The binder covers a largely helical surface of a MerR family transcriptional regulator from Calditrichota, where hydrophobic patches lie among charged side chains and exposed loop backbone. It is an antibody Fv, with heavy (HC) and light (LC) chains each numbered sequentially.

Target: MKGQFFMDEIVRVTMNIDQAELLKVREVCELLSISPHTLRYWEKEFEGYLNPYRSKGGHRLYDDHNIRKLLEIRFLLKEELYSINGAKNRLNISARNR

Starting design: VH: QVQLQESGPGLVKPSETLSLTCTVSGGSIRFSLFLWGWIRQPPGKGLEWIGSIHYTGTTFYNPSLKSRVTISVDTSKNQFSLKMNSMTAADTAVYYCARAIAYPDPRNGNSVLFYFDYWGQGTLVTVSS VL: QSALTQPPSVSGAPGQRVAISCTGSSANIGRSGNVHWYQQLPRTAPKLLIYGSSSRASGVPDRFSGSQSGTSASLVITGLQPEDEADYFCQSIDYSASALVFGTGTKVTVL

Folding the sequences together gives this model.
């Protein structure tokens, strides 16, 4: 069907991580149009949902899974105007209270 | 900072094949959400998407050009390339390479985002009659 | 549809507001719900301005804003500045054509 195959192939290929490299913090901030402060804030607030890697030098590195999650978070917070807790609920992220 | 630079001949004779290369610096071509595209612009006119390639080799072509276009990637050189056969005067344009970001729309399961966040400076290709 | 329709030109004095329409169809804007905008200064490459209909790219002033409704989208420039004189192109996916499509382009003139 017109358009369905085109869309499905874009989705399929962008989920392929075979030999993919990771993005650094600066690249992520530019891609998402957010500040490094905002990125750190989201990492803190969405801890456990976002799981960036660490290089041997301690620098954060991001794969496609983390970037897709960051894109979801940005959409909910900046375009749909969810609160942090509203976004966690929408993403089905469990909050643990003590 | 990611930079893209087109290279190739600026003059092509009618019926010959255009060959352009885009060199990517300041970042790796191998990231799953990136698609590497070719877009052209005839002088004084608008933009036309030619096609795009994923670093894994999967290609997407504008169907209006597909019969004469081949896009390829060389990840070891951090480059991707365009070949376009059977050039005519109508193909005279500025040719841009660009990085696209593409991903499923989180609100719309029937759609994706697909936009170009970094562009090369462009190279004018003239097809002399 | 091989192109999205934009007015050929719009103009305004410094400080004024201009709006650029981008009209598509159910096969593109109406389905995707996402329109992207590019600014092209004279003799330069296009530059991403707005993505996802309303999100500003890095370094883009907040006087630029975008919106989308139905099969159409709009780019608004408030507080118009001389450096905003450029061509502006919208872009979407056309699912019936299986292609990315750009708008016809709008020249913004600052009077």
């Amino acid at each position: 069907m017109k358009g369905q195959f085109f869309m499905d192939e874009i989705v399929r290929v962008t989920m392929n991580i075979d030999q993919a490299e990771l993005l650094k913090v600066r690249e992520v901030c530019e891609l998402l149009s957010i500040s490094p402060h905002t990125l750190r804030y989201w990492e803190k607030e969405f801890e456990g949902y976002l799981n960036p890697y660490r290089s041997k030098g301690g620098h954060r590195l991001y794969d496609d899974h983390n970037i897709r999650k960051l894109l979801e978070i940005r959409f909910l917070l900046k375009e749909e105007l969810y609160s942090i807790n509203g976004a966690k609920n929408r993403l089905n992220i469990s909050a643990r209270n003590r | 900072q990611v930079q893209l630079q087109e290279s190739g001949p600026g003059l092509v004779k009618p019926s010959e094949t255009l060959s352009l290369t885009c060199t990517v610096s300041g970042g790796s071509i191998r990231f799953s959400l990136f698609l590497w595209g070719w877009i052209r612009q005839p002088p004084g006119k608008g933009l036309e998407w030619i096609g795009s390639i994923h670093y894994t080799g999967t290609t997407f072509y504008n169907p209006s050009l597909k019969s004469r276009v081949t896009i390829s990637v060389d990840t070891s050189k951090n480059q991707f390339s365009l070949k376009m056969n059977s050039m005519t005067a109508a193909d005279t344009a500025v040719y841009y390479c660009a990085r696209a970001i593409a991903y499923p729309d989180p609100r719309n399961g029937n759609s994706v985002l697909f936009y170009f966040d970094y562009w090369g400076q462009g190279t004018l290709v003239t097809v002399s009659s | 549809q091989s192109a999205l329709t934009q007015p050929p030109s719009v103009s305004g004095a410094p400080g004024q507001r201009v709006a650029i329409s981008c009209t598509g169809s159910s096969a593109n804007i109406g389905r995707s719900g996402n329109v992207h905008w590019y600014q092209q200064l004279p003799r330069t490459a296009p530059k991403l301005l707005i993505y996802g209909s309303s999100s500003r790219a890095s370094g883009v002033p907040d006087r630029f804003s975008g919106s989308q409704s139905g099969t159409s989208a709009s780019l608004v420039i408030t507080g118009l500045q001389p450096e905003d004189e450029a061509d502006y192109f919208c872009q979407s996916i056309d699912y019936s054509a299986s292609a990315l499509v750009f708008g016809t382009g709008t020249k913004v003139t600052v009077l």

All structures and outcomes here come from computation, not experiment. Residues marked HC or LC are the binder's, and unmarked ones are the target's. Each design modifies the incumbent, the best design so far, and is compared with it.

## Design 1

Problem: Would HC R30H with HC P104A be a step backward?

Solution: Yes, predicted binding worsens. In CDR-H1, HC Arg30 makes a salt bridge and a backbone hydrogen bond with Glu21, whereas the shorter, mostly neutral histidine only grazes it. In CDR-H3, HC Ala104 still packs against Val11. That points toward HC position 30, though the changes are not separated.

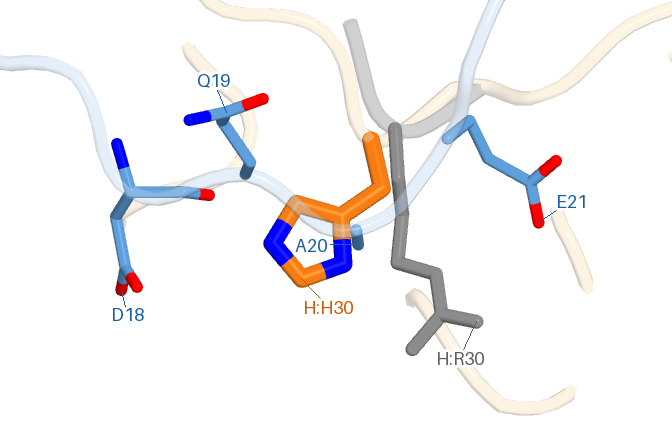
HC R30H beside Asp18, Gln19, Ala20 and Glu21, with the old side chain gray, the new one orange and target residues blue. These views use one predicted model apiece and draw its polar contacts as dashes; the discussion ignores those that don't recur across predictions.

## Design 2

Problem: Summarise the binding consequence of HC P104G.

Solution: Reduced predicted binding. Glycine scarcely reaches Val11, which the proline packs against, and CDR-H1 loses polar contacts with Glu21. Replacing a rigid ring with the most flexible residue may loosen CDR-H3.

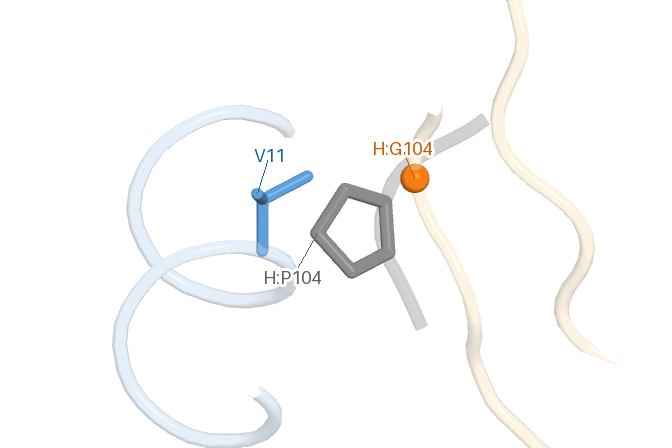
HC P104G beside Val11.

## Design 3

Problem: Does HC D105S with LC A99R compromise binding?

Solution: No, it is a predicted improvement, and both changes enter the incumbent. Neither residue at HC position 105 (CDR-H3) holds a steady contact, and LC position 99 (CDR-L3) only brushes Phe6 either way. The contacts do not explain the gain, though added positive charge might suit the target's acidic patches.

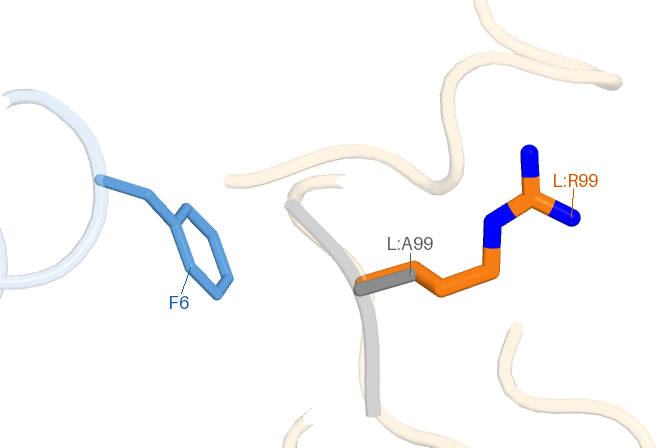
LC A99R beside Phe6.

## Design 4

Problem: Would HC P106S set the binder back?

Solution: Yes, modelled binding worsens. Serine still packs against Phe75, but HC Leu33 leaves Arg68, and CDR-L2 loses hydrogen bonds to Arg74 and Ser33. Proline probably stiffens CDR-H3 and offers the aromatic ring a better nonpolar partner.

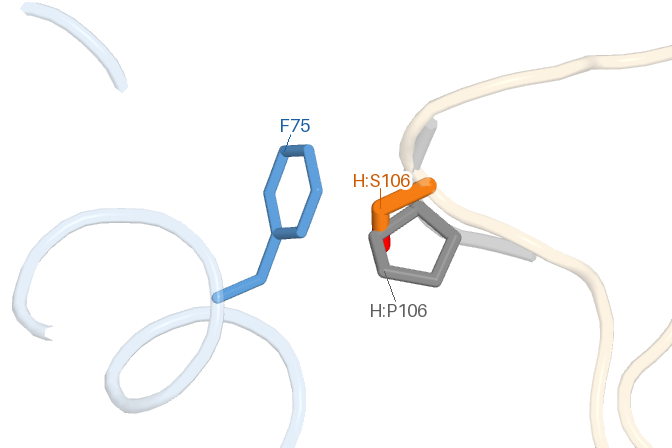
HC P106S beside Phe75.

## Design 5

Problem: What is the binding consequence of HC Y55P with LC S55G?

Solution: Weaker predicted binding. HC Tyr55 in CDR-H2 packs against Asp18 and Ala20 and hydrogen-bonds to their backbone, while proline makes no lasting contact. In CDR-L2, LC Ser55 hydrogen-bonds to Arg74 and Glu79, while glycine keeps only a backbone bond to Glu79. Either lost hydroxyl could matter.

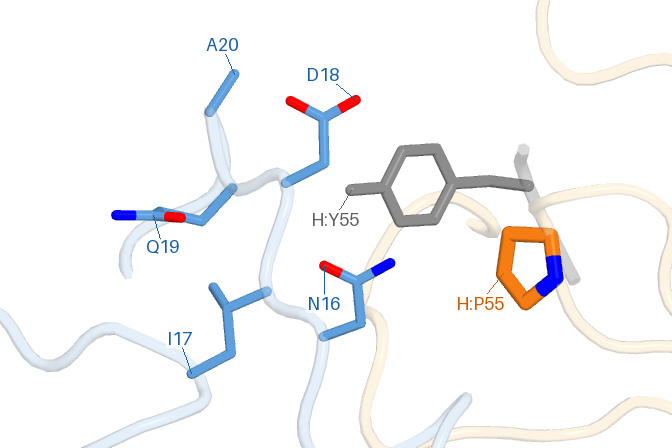
HC Y55P beside the loop from Asn16 to Ala20.

## Design 6

Problem: Does HC S111G compromise binding relative to the incumbent?

Solution: Yes, it is predicted to. Serine and glycine alike make only glancing contact with Met7. Elsewhere, HC Arg107 loses its salt bridge with Glu79, and LC Tyr51 its hydrogen bond to the Leu32 backbone. A more mobile CDR-H3 is a plausible cause.

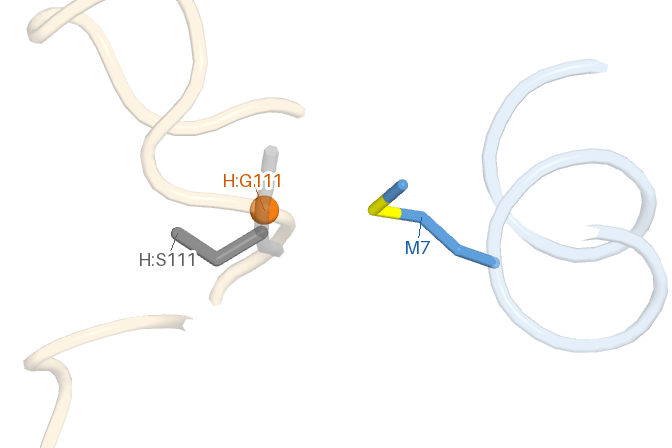
HC S111G beside Met7.

## Design 7

Problem: Would HC L35F be a step backward?

Solution: No, a predicted step forward, and it is carried into the incumbent. The CDR-H1 leucine hardly reaches Val13, whereas phenylalanine packs against Val13 and Thr14. HC Ser28 also gains hydrogen bonding to Glu27, although HC His54 loses its bond to the Val13 backbone. The larger ring appears to fill spare room against this helix.

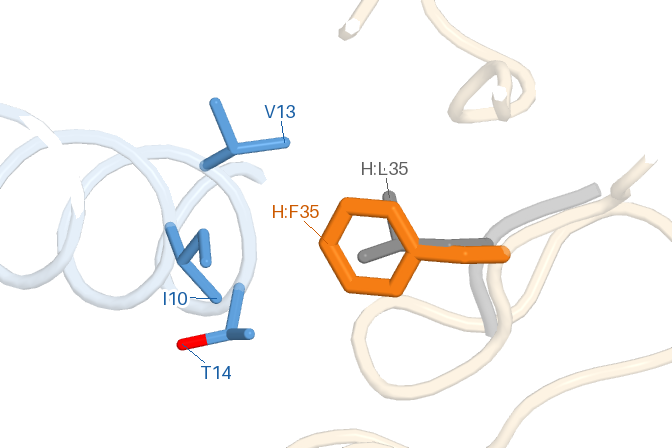
HC L35F beside Ile10, Val13 and Thr14.

## Design 8

Problem: Summarise the effect of LC I93V with LC Y95H on binding.

Solution: Reduced computed binding. In CDR-L3, the smaller valine still packs against Phe6. Histidine trades the tyrosine's packing on Met7 for packing and a backbone hydrogen bond with Gly3, and HC Ser28 lets go of Glu27. Thinner coverage of Phe6 and Met7 may be responsible, but neither change is isolated.

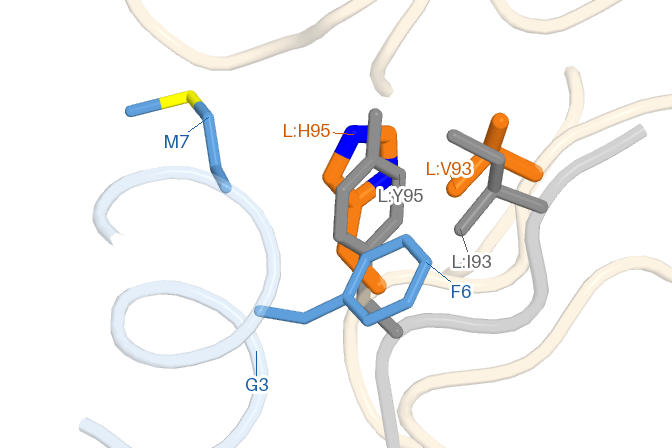
LC I93V and LC Y95H beside Gly3, Phe6 and Met7.

## Design 9

Problem: Does HC R30K with LC Y95E compromise binding?

Solution: No, predicted binding improves, and both changes join the incumbent. Lysine gives up the arginine's salt bridge but retains hydrogen bonds to the backbone of Gln19 and Glu21, and packs against both. Where LC Tyr95 packs only against Met7, glutamate packs against Gly3, Phe6 and Met7 and hydrogen-bonds to the backbone of Gln4 and Met7. Its carboxylate may suit free backbone NH groups at the start of the helix, although the credit cannot be divided.

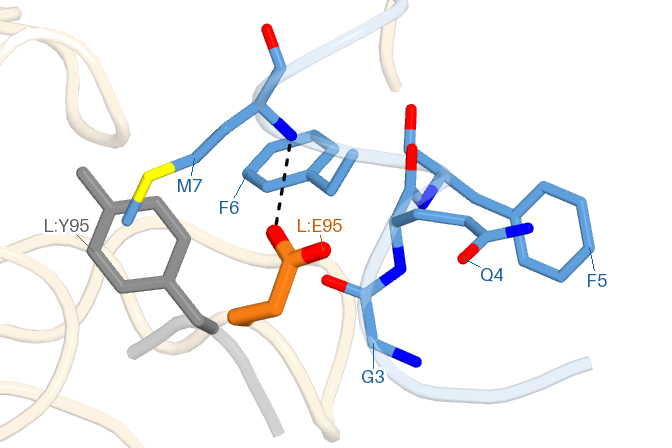
LC Y95E beside Gly3, Gln4, Phe5, Phe6 and Met7.

## Design 10

Problem: Would HC G27K be a step backward?

Solution: Yes, a large one in predicted binding. The CDR-H1 glycine hardly meets Glu27, while lysine packs against it and forms a salt bridge. However, HC Ser28 loses its backbone bond to Glu27, and HC Lys30 loses its Gln19 hydrogen bond and Glu21 packing. The loop may need glycine's small size or backbone freedom to seat these neighbours.

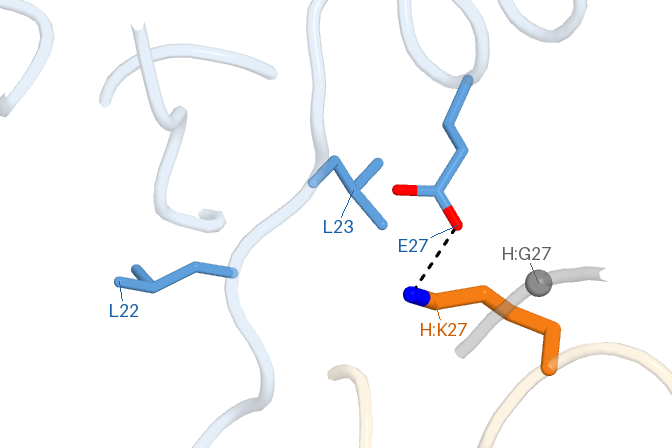
HC G27K beside Leu22, Leu23 and Glu27.

## Design 11

Problem: Summarise the binding consequence of HC L33F with HC Y55H.

Solution: Sharply reduced predicted binding. Phenylalanine extends the CDR-H1 leucine's contact with Thr14 to Ile67, Arg68 and Leu71, but HC Ser28 loses Glu21. Histidine keeps only the Ala20 packing, giving up the tyrosine's contact with Asp18 and its hydrogen bonding to the loop backbone. Lost reach at HC position 55, crowding at HC position 33, or both could be responsible.

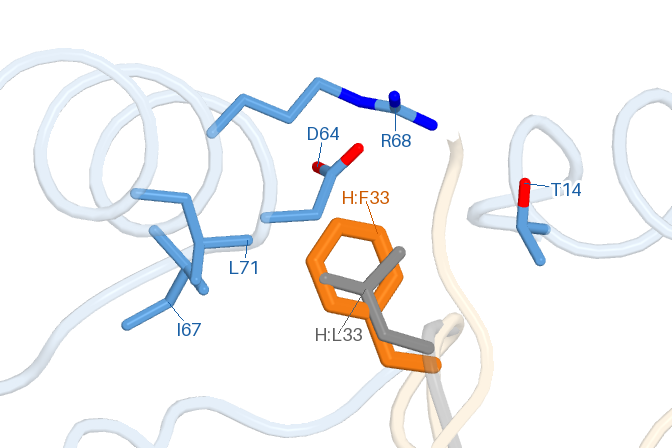
HC L33F beside Thr14, Asp64, Ile67, Arg68 and Leu71.

## Design 12

Problem: Does HC P104E compromise binding relative to the incumbent?

Solution: No, it roughly matches it in the prediction, and the proline stays. Glutamate only skims Val11, and other contacts hold. The proline's packing therefore seems dispensable, which makes flexibility the likelier problem with glycine in Design 2.

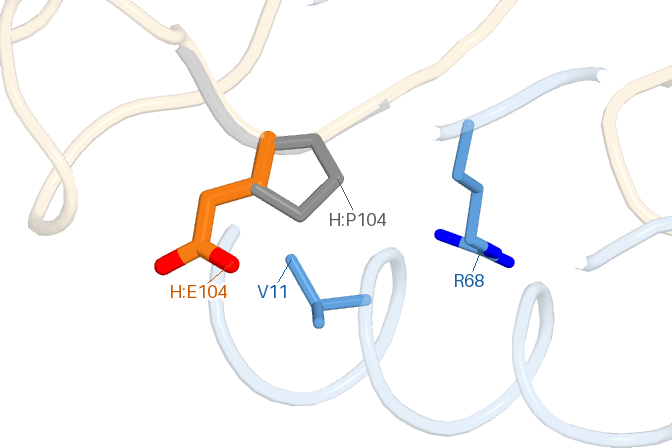
HC P104E beside Val11 and Arg68.

## Design 13

Problem: Would HC L33I with LC S55K set the binder back?

Solution: Yes, predicted binding worsens. Isoleucine packs against Leu31 instead of Thr14, while HC Phe34 loses Leu31. Lysine replaces the serine's hydrogen bond to Glu79 with a salt bridge and packs against Glu79 and Arg74. Isoleucine's branching may disturb CDR-H1, or Arg74 may repel the lysine; this design cannot distinguish them.

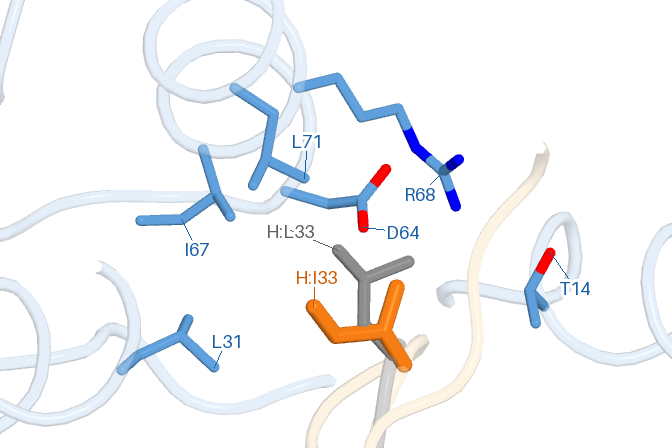
HC L33I beside Thr14, Leu31, Asp64, Ile67, Arg68 and Leu71.

## Design 14

Problem: What does HC F114Y do to binding?

Solution: Predicted binding is essentially unaltered, so the incumbent stands. Either ring packs against Ile10 from CDR-H3, and the added hydroxyl finds no target partner.

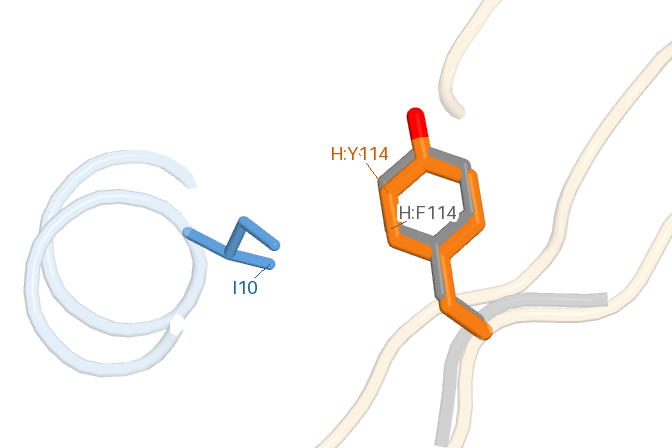
HC F114Y beside Ile10.

## Design 15

Problem: Does HC K30E compromise binding?

Solution: Yes, severely, according to the prediction. Glutamate loses the lysine's packing and hydrogen bonds with Gln19 and Glu21, barely reaching either, and HC Ser28 loses hydrogen bonds to Glu21 and Glu27. Repulsion from Glu21 probably displaces the loop.

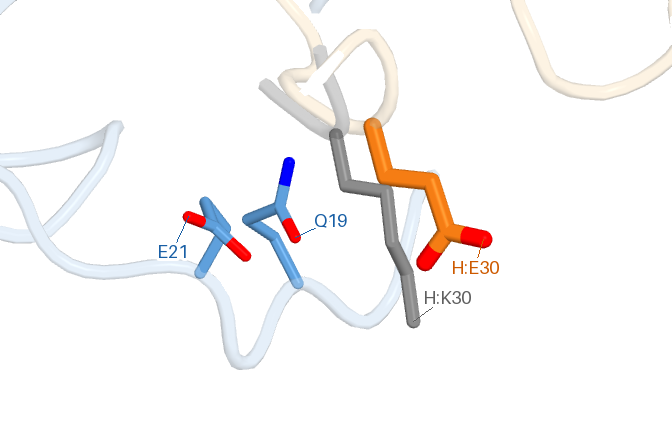
HC K30E beside Gln19 and Glu21.

## The best design

Design 9 is the best overall, carrying HC R30K, HC L35F, HC D105S, LC Y95E and LC A99R. Its predicted binding is far better than the starting design's, and its interface is modelled with confidence.

Final design: VH: QVQLQESGPGLVKPSETLSLTCTVSGGSIKFSLFFWGWIRQPPGKGLEWIGSIHYTGTTFYNPSLKSRVTISVDTSKNQFSLKMNSMTAADTAVYYCARAIAYPSPRNGNSVLFYFDYWGQGTLVTVSS VL: QSALTQPPSVSGAPGQRVAISCTGSSANIGRSGNVHWYQQLPRTAPKLLIYGSSSRASGVPDRFSGSQSGTSASLVITGLQPEDEADYFCQSIDESASRLVFGTGTKVTVL

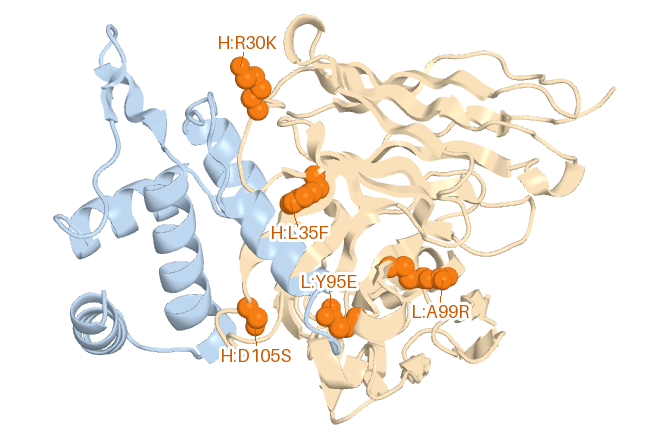
The whole final complex, with the target pale blue, the binder pale orange and side chains that differ from the start as orange spheres.

## What the target wants

The predictions favor aromatic coverage of the helix from Phe6 to Thr14, supplied by HC Phe35, HC Phe60 and either phenylalanine or tyrosine at HC position 114. HC Phe31 and HC Phe34 cover Leu23, while HC Pro106 and HC Arg107 lie against Phe75, with the arginine also pairing with Glu79 and Glu80.

The loop from Asp18 to Glu21 appears to want a long, positive side chain at HC position 30 and a tyrosine at HC position 55 that reaches its backbone. Glutamate at LC position 95, HC Ser105, LC Arg99, HC Leu33 and LC Ser55 are also favored, although all these positions were changed only in pairs.

The predictions argue against negative charge at HC position 30, lysine in place of HC Gly27, serine in place of HC Pro106, and glycine at HC positions 104 or 111. A new salt bridge or wider packing is not enough when neighbouring residues lose their hold.